Side-chain replacements in a nanobody against a PRC-barrel domain

The target is a PRC-barrel domain-containing protein from Bacteria candidate phyla.

Target sequence: MLKSITEIGNSRVIDFDDSRILGKVTNWIINPEQRKISAFLIKPTGLFKTTLAVSTMDVIEYGPKLIIVKNESALVAPQEVVHLPKLIRQRYKVLGNPVVTQANKKLGTVSELLFETIDSTIQRIYVEPNFLGALKQPDLIISADKIIQITPQKIVVQNDDYAWQPTKTTAIAAH

Starting nanobody, numbered sequentially rather than by an antibody scheme: DVQLQASGGGSVQAGGSLRLSCVASQNNVILYFAGWYRQVPGSQRERVALILGLHTEYAGSVEGRFTISRDNAKNSIYLQMNNLKPEDSAVYYCRAFYGEFYWGQGTQVTVSS

Co-folded model of the target and the binder:
Amino acid sequence: MLKSITEIGNSRVIDFDDSRILGKVTNWIINPEQRKISAFLIKPTGLFKTTLAVSTMDVIEYGPKLIIVKNESALVAPQEVVHLPKLIRQRYKVLGNPVVTQANKKLGTVSELLFETIDSTIQRIYVEPNFLGALKQPDLIISADKIIQITPQKIVVQNDDYAWQPTKTTAIAAH
Amino acid sequence: DVQLQASGGGSVQAGGSLRLSCVASQNNVILYFAGWYRQVPGSQRERVALILGLHTEYAGSVEGRFTISRDNAKNSIYLQMNNLKPEDSAVYYCRAFYGEFYWGQGTQVTVSS
């Protein structure tokens, strides 16, 4: 199943065993080499709690504005997840980043990301076009297999004819 | 804010059946994560059935006798209770998540020997 990162970014974390809210998602951490969401950062329920992490490997279900884990032990300190502190410091944001082709043609900025819930792999990015002299256009939808590189500053995609055609059929086909 | 209305309780002889209903007050609410709980005086509420998407789970004491279901068109969840036993007598509560967890008011189930 595909899930929107912007929806999940506003989700509650719930334990399955006790049906209790454990906290709120405050961020997500991308591994650019694996093209995956590695973890969510969580503000636990309660006053003045330290940020914790949930590895995507410990998520048992994604629902509408919710992430379900088996129990509270899925929330751990970020340093307890292999490589996570490094990924956090590297700040692979993706959302809001520029998207360019290999030929340095600017396509726009990332407005949305869809990931596969089974393996946490990034599947699609939505790209809002730049506002240079164009009519308002729908977002470009770019499949992850056209992504060449994810960096902290930009997303590089294959050279291709990412042309807008102002019809509803073109918007549907781009999906 | 969601309000949950539970109903369908009553008195029945052992071996009988009842169907509990829980209706959400707002249209277009999807009760994706919801459950039924029961409580006898002096005890904590016990989760007897859970629905999470297409997954269902039951307390061992009711498995095979109780069935939870959801009807999204009616903003409702149900508990079909078959082969009722005196130990099933309790106040039954529905609970559902929609941004936060909400409780319905209780509905009394009484099973006579």

All structures and changes in binding are computed predictions, and none has been confirmed by measurement.

The first mutant carries F97R in the binder's CDR3, where the phenylalanine rests against the target's R12, I14, I21 and L66. The prediction reads as a large loss in affinity. No reliable bound arrangement emerges, plausibly because the replacement brings a positive charge into a mostly nonpolar site beside the target's own arginine. The starting design remains the parent, the best design so far and the basis of the next mutant.

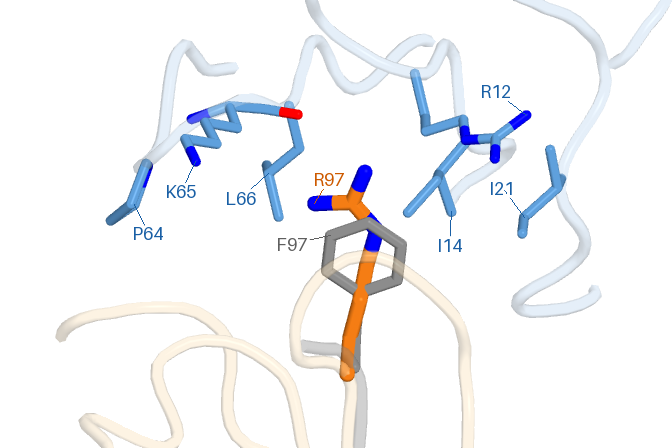
F97R near target R12, I14, I21 and L66, with the old side chain gray, the new one orange and target residues blue. Dashes in these pictures mark polar contacts in a single prediction; a bond that most other predictions lack is treated as absent in the text.

Y32K replaces a CDR1 tyrosine that hydrogen-bonds to the target's E61 and lies against E61, G63 and P64. The replacement pushes predicted binding downward, and the mutant cannot be placed on the target with confidence. Lysine could in principle pair with the glutamate, but a flexible chain is probably a poor substitute for a broad ring.

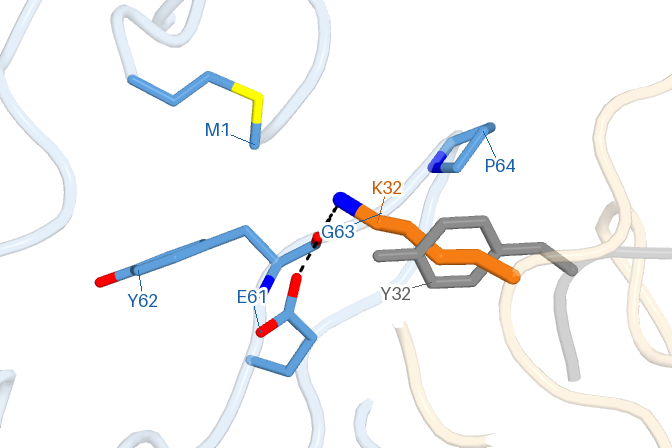
Y32K near target E61, G63 and P64.

F101I alters a CDR3 ring that covers the target's I14, S19, R20 and I21. Computed affinity declines from that of the parent. Isoleucine reaches only I21, although the binder's R95 now leans on target S19. Nonpolar character alone seems insufficient without the reach and flat face of phenylalanine.

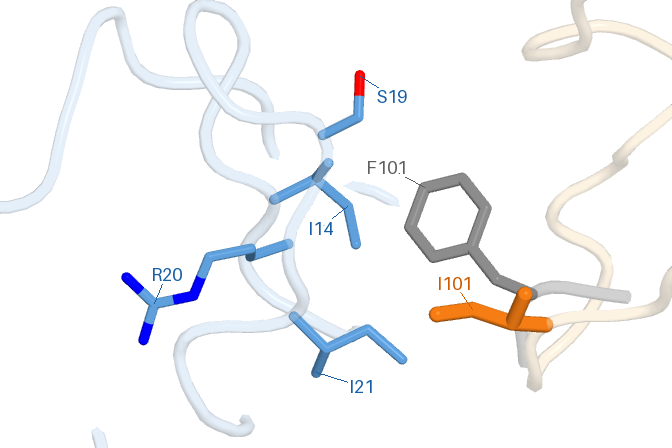
F101I near target I14, S19, R20 and I21.

F33S changes a CDR1 residue in contact with the target's I14, S19 and I68. Grafting it onto the parent greatly loosens the predicted grip. The model finds no convincing complex, and the likely reason is that a small polar side chain cannot cover the target isoleucines.

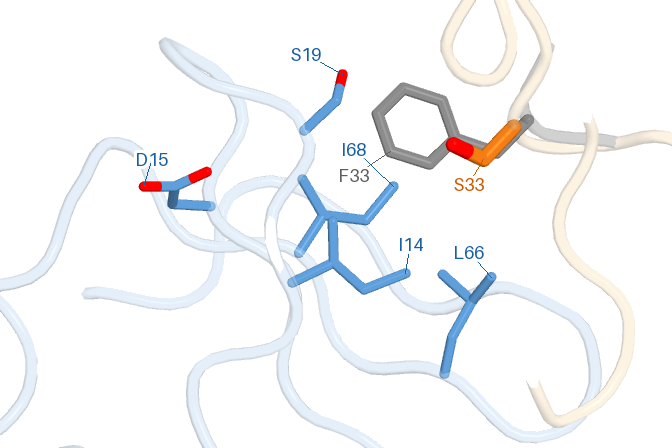
F33S near target I14, S19 and I68.

R95S replaces a CDR3 arginine that hydrogen-bonds to the backbone of target S19. The mutant's modelled grip is about as tight as before. Serine makes no lasting contact, and the binder's R47 loses its bond to the backbone of target D17. New hydrogen bonds, from binder Y32 to the backbone of target Y62 and from binder Y37 to target S19, may compensate. The parent is retained.

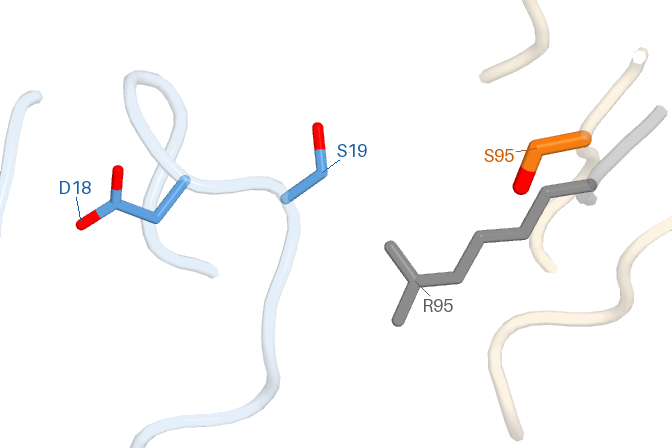
R95S near target D18 and S19.

H55R falls in CDR2, where the histidine touches the target's F16. Carrying it, the binder is expected to form an interaction that roughly matches the parent's. The arginine leaves F16 for a salt bridge with target E61 and a hydrogen bond to the backbone of target I60. These polar contacts may only repay the lost packing and the cost of shedding water, and the replacement is not carried forward.

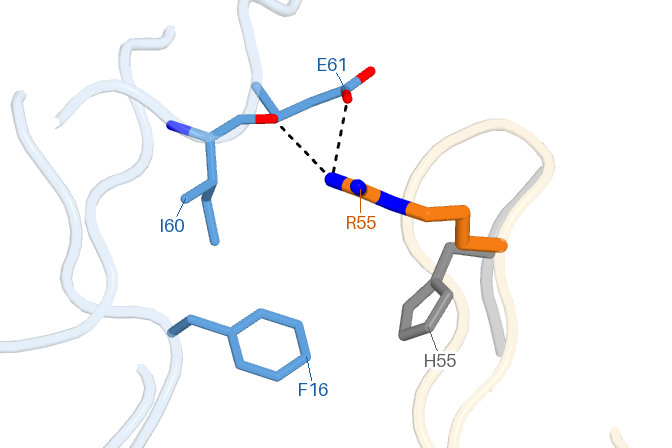
H55R near target F16, I60 and E61.

F101K returns to the CDR3 ring over the target's I14, S19, R20 and I21. The computed verdict is a large loss in affinity. No dependable binding geometry is found. Lysine probably both fails to cover the isoleucines and brings an unwelcome positive charge near target R20.

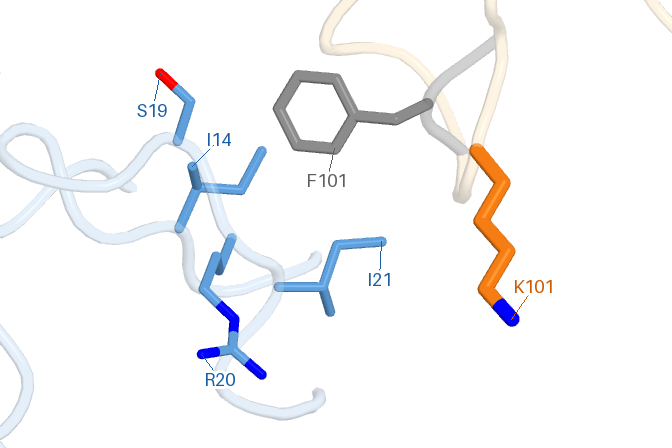
F101K near target I14, S19, R20 and I21.

Y98D replaces a CDR3 tyrosine that has no persistent contact with the target. It moves predicted binding upward. The aspartate forms a salt bridge with target K65, while the binder's F97 gains contact with that lysine and its F33 with target L66. A complementary charge at a previously idle position probably helps without sacrificing any packing. This mutant becomes the parent.

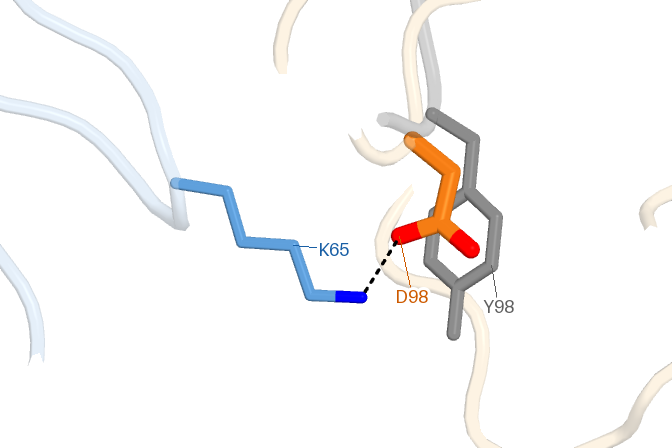
Y98D near target K65.

G53P changes a CDR2 glycine that likewise makes no regular contact with the target. Computed affinity improves over that of the parent. Proline settles against target I68, the binder's L54 meets target E61 through packing and a backbone hydrogen bond, and binder Y37 bonds to target S19. The binder's Y32 meanwhile gives up target E61 and G63. Proline adds nonpolar surface and restricts the backbone, which may hold the loop in a useful shape. The parent now carries G53P/Y98D.

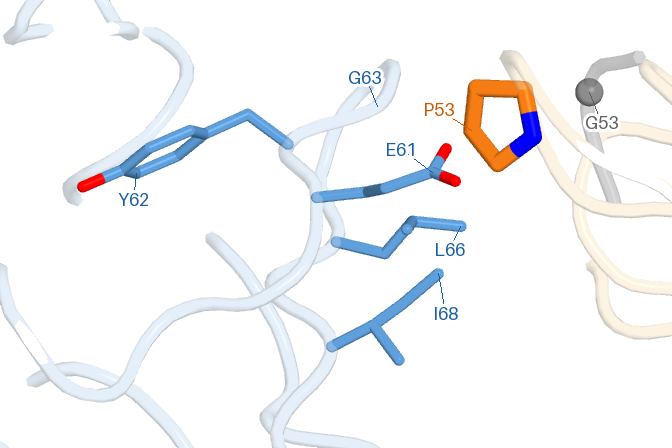
G53P near target E61, G63 and I68.

F101N puts an amide in place of the ring that spans the target's I14, S19, R20 and I21. Introducing it into the parent sharply loosens the modelled grip. Asparagine keeps no steady hold on the target, and the salt bridge from binder E100 to target R12 disappears, although binder R47 bonds to the backbone of target D17. The ring may therefore support its neighbor as well as cover the target.

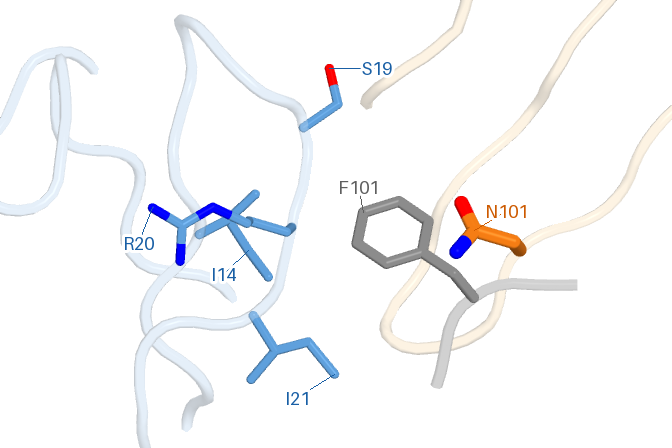
F101N near target I14, S19, R20 and I21.

F33M replaces the CDR1 ring lying on the target's I14, S19 and I68. The mutant's grip is predicted to be looser than before. Methionine keeps I14 and S19 but misses I68. Among other shifts, binder Y37 loses its bond to target S19, while the salt bridge from binder D98 to target K65, absent from the current parent's model, returns. A flexible nonpolar chain seems to fill this site better than serine but less well than phenylalanine.

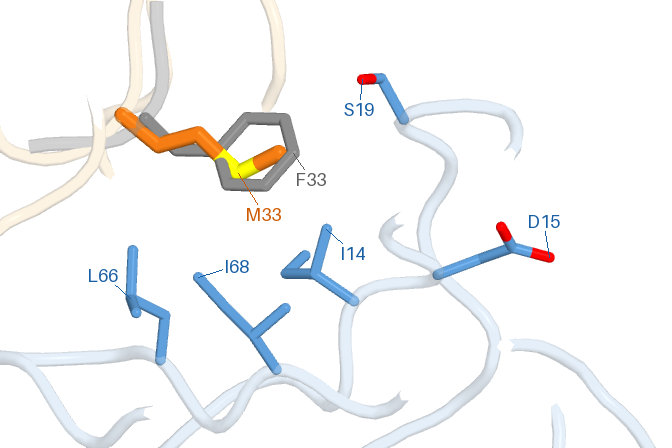
F33M near target I14, S19 and I68.

L52E alters a CDR2 leucine that, in this parent, touches the target's F16, E61 and I68. With it, the binder's computed interaction is much weaker than the parent's. Glutamate touches the same residues but places its negative charge close to E61, and the backbone bond from binder G99 to target R12 is lost. Repulsion and the burial of a charge against nonpolar groups probably outweigh the renewed pairing of binder D98 with target K65.

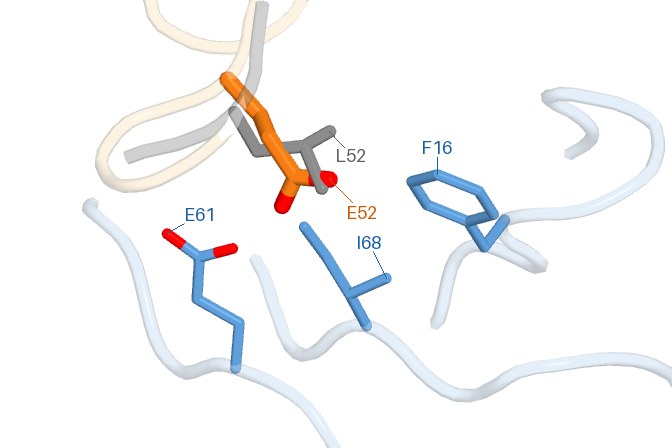
L52E near target F16, E61 and I68.

F101S again replaces the phenylalanine on the target's I14, S19, R20 and I21. The prediction points to a large loss in affinity. Serine makes no stable contact, and the binder's F97 loses touch with target R12. As with asparagine, a short polar group appears to leave the patch bare and unsettle nearby CDR3 contacts.

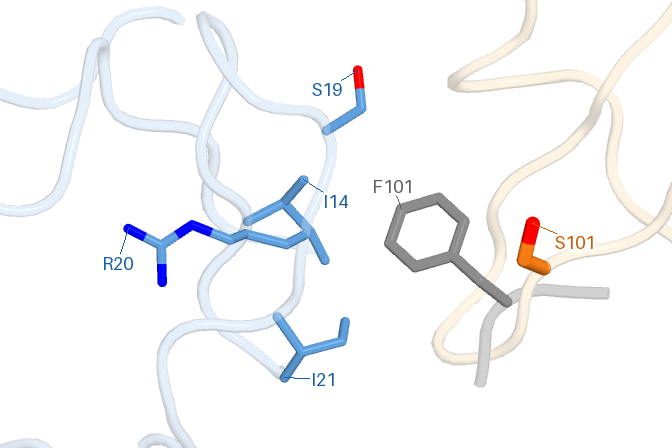
F101S near target I14, S19, R20 and I21.

F101Y adds a hydroxyl to that same ring over the target's I14, S19, R20 and I21. It drives predicted binding steeply downward. Tyrosine hydrogen-bonds to the backbone of S19 and still touches S19 and I21, but it loses I14 and R20, and binder G99 no longer bonds to target R12. Accommodating the hydroxyl may displace the ring, at a cost the new hydrogen bond does not recover.

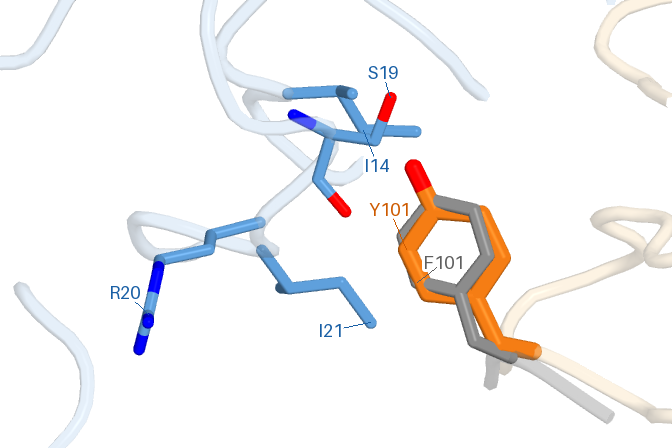
F101Y near target I14, S19, R20 and I21.

E57L replaces a CDR2 glutamate lying against the target's F16. Modelled affinity falls below that of the parent. Leucine also touches F16, while the backbone of binder H55 gains a bond to target E61 and binder Y37 loses its bond to target S19. These contacts do not clearly explain the decline.

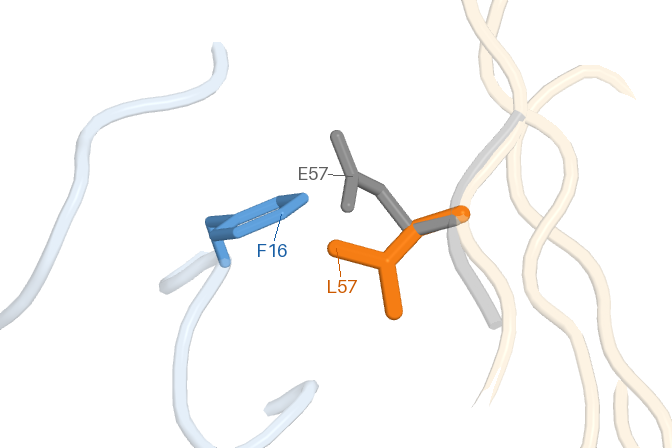
E57L near target F16.

Y32L changes the CDR1 tyrosine, which in this parent touches only the target's P64. Placing it in the parent loosens the predicted grip. Leucine keeps that contact, and binder P53 and L54 pick up target E61 and M1, respectively. However, binder L52 and H55 no longer pack against E61, and binder G99 loses its bond to target R12. Together with the lysine result, this suggests that the ring helps seat the surrounding loops.

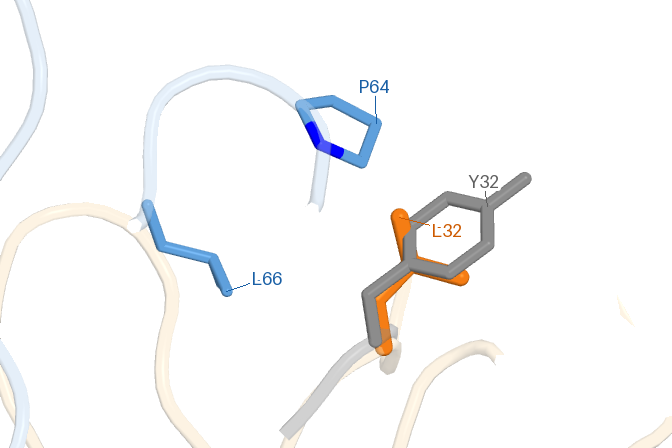
Y32L near target P64 and L66.

F97W enlarges the CDR3 ring set among the target's R12, I14, I21 and L66. The mutant's expected grip is much looser than before. Tryptophan loses I21, and the contacts of binder G99 with target R12 and binder F101 with target S19 also lapse. The larger ring probably fits poorly and shifts the loop.

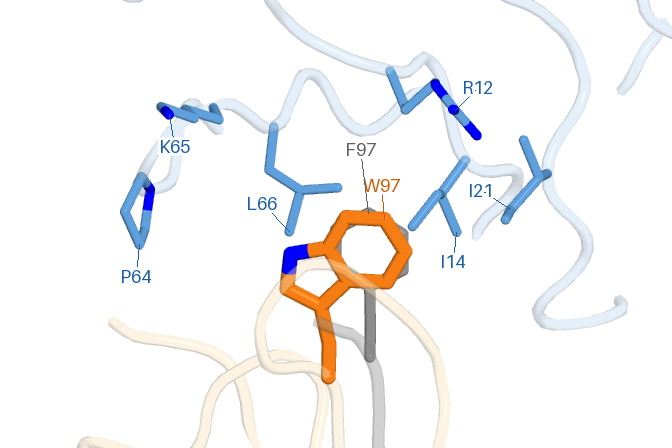
F97W near target R12, I14, I21 and L66.

F33D puts a carboxylate where the CDR1 ring meets the target's I14, S19 and I68. The binder carrying it is predicted to interact far more weakly than the parent. No trustworthy complex results, probably because aspartate is too short to cover the isoleucines and costly to bury against them.

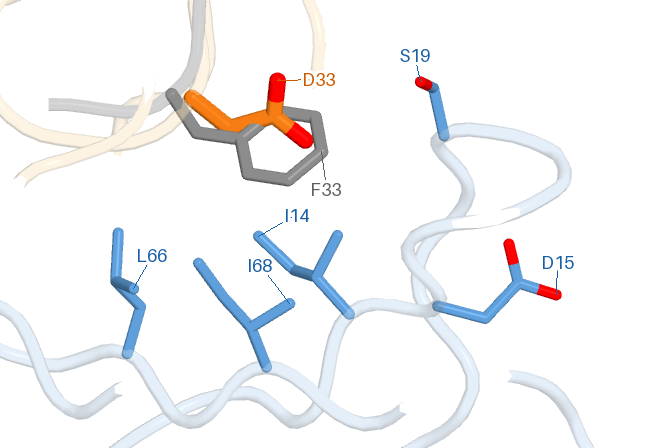
F33D near target I14, S19 and I68.

The best design overall is G53P/Y98D, predicted to bind far better than the starting nanobody, with moderate confidence in its modelled interface.

Final sequence: DVQLQASGGGSVQAGGSLRLSCVASQNNVILYFAGWYRQVPGSQRERVALILPLHTEYAGSVEGRFTISRDNAKNSIYLQMNNLKPEDSAVYYCRAFDGEFYWGQGTQVTVSS

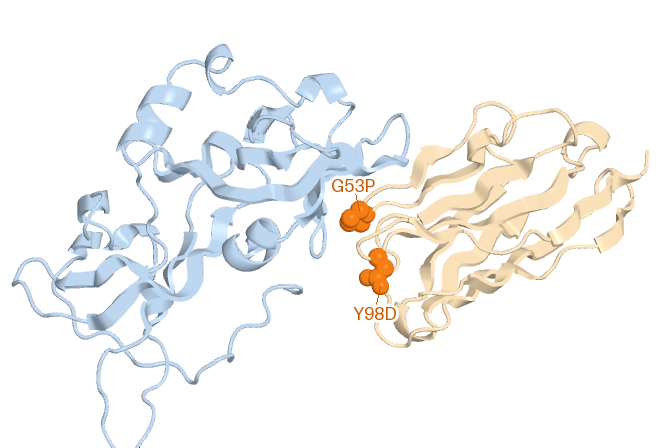
The whole final complex, with the target pale blue, the binder pale orange and the side chains changed by G53P/Y98D as orange spheres.

Against this target, the predictions favor phenylalanine at binder positions 33, 97 and 101, covering a nonpolar surface formed by target I14, I21, L66 and I68. Shape appears to matter as much as hydrophobicity, since isoleucine or tyrosine at 101, methionine at 33 and tryptophan at 97 all lower predicted affinity. In CDR2 they favor leucine at 52, against target F16 and I68, and proline at 53, against I68. The binder's Y32 and E57 are better kept than exchanged for leucine.

Around this core, the predictions favor aspartate at binder position 98, near target K65, although their salt bridge comes and goes and is absent from the final model. The binder's E100 pairs with target R12, and its Y37 and R47 bond to target S19, but these binder positions were not varied. Positions 55 and 95 of the binder tolerate the replacements tried, without predicted gain. The changes to avoid are small polar or charged side chains in place of the central phenylalanines, added bulk at 97 or 101, and a negative charge at 52 beside the target's E61.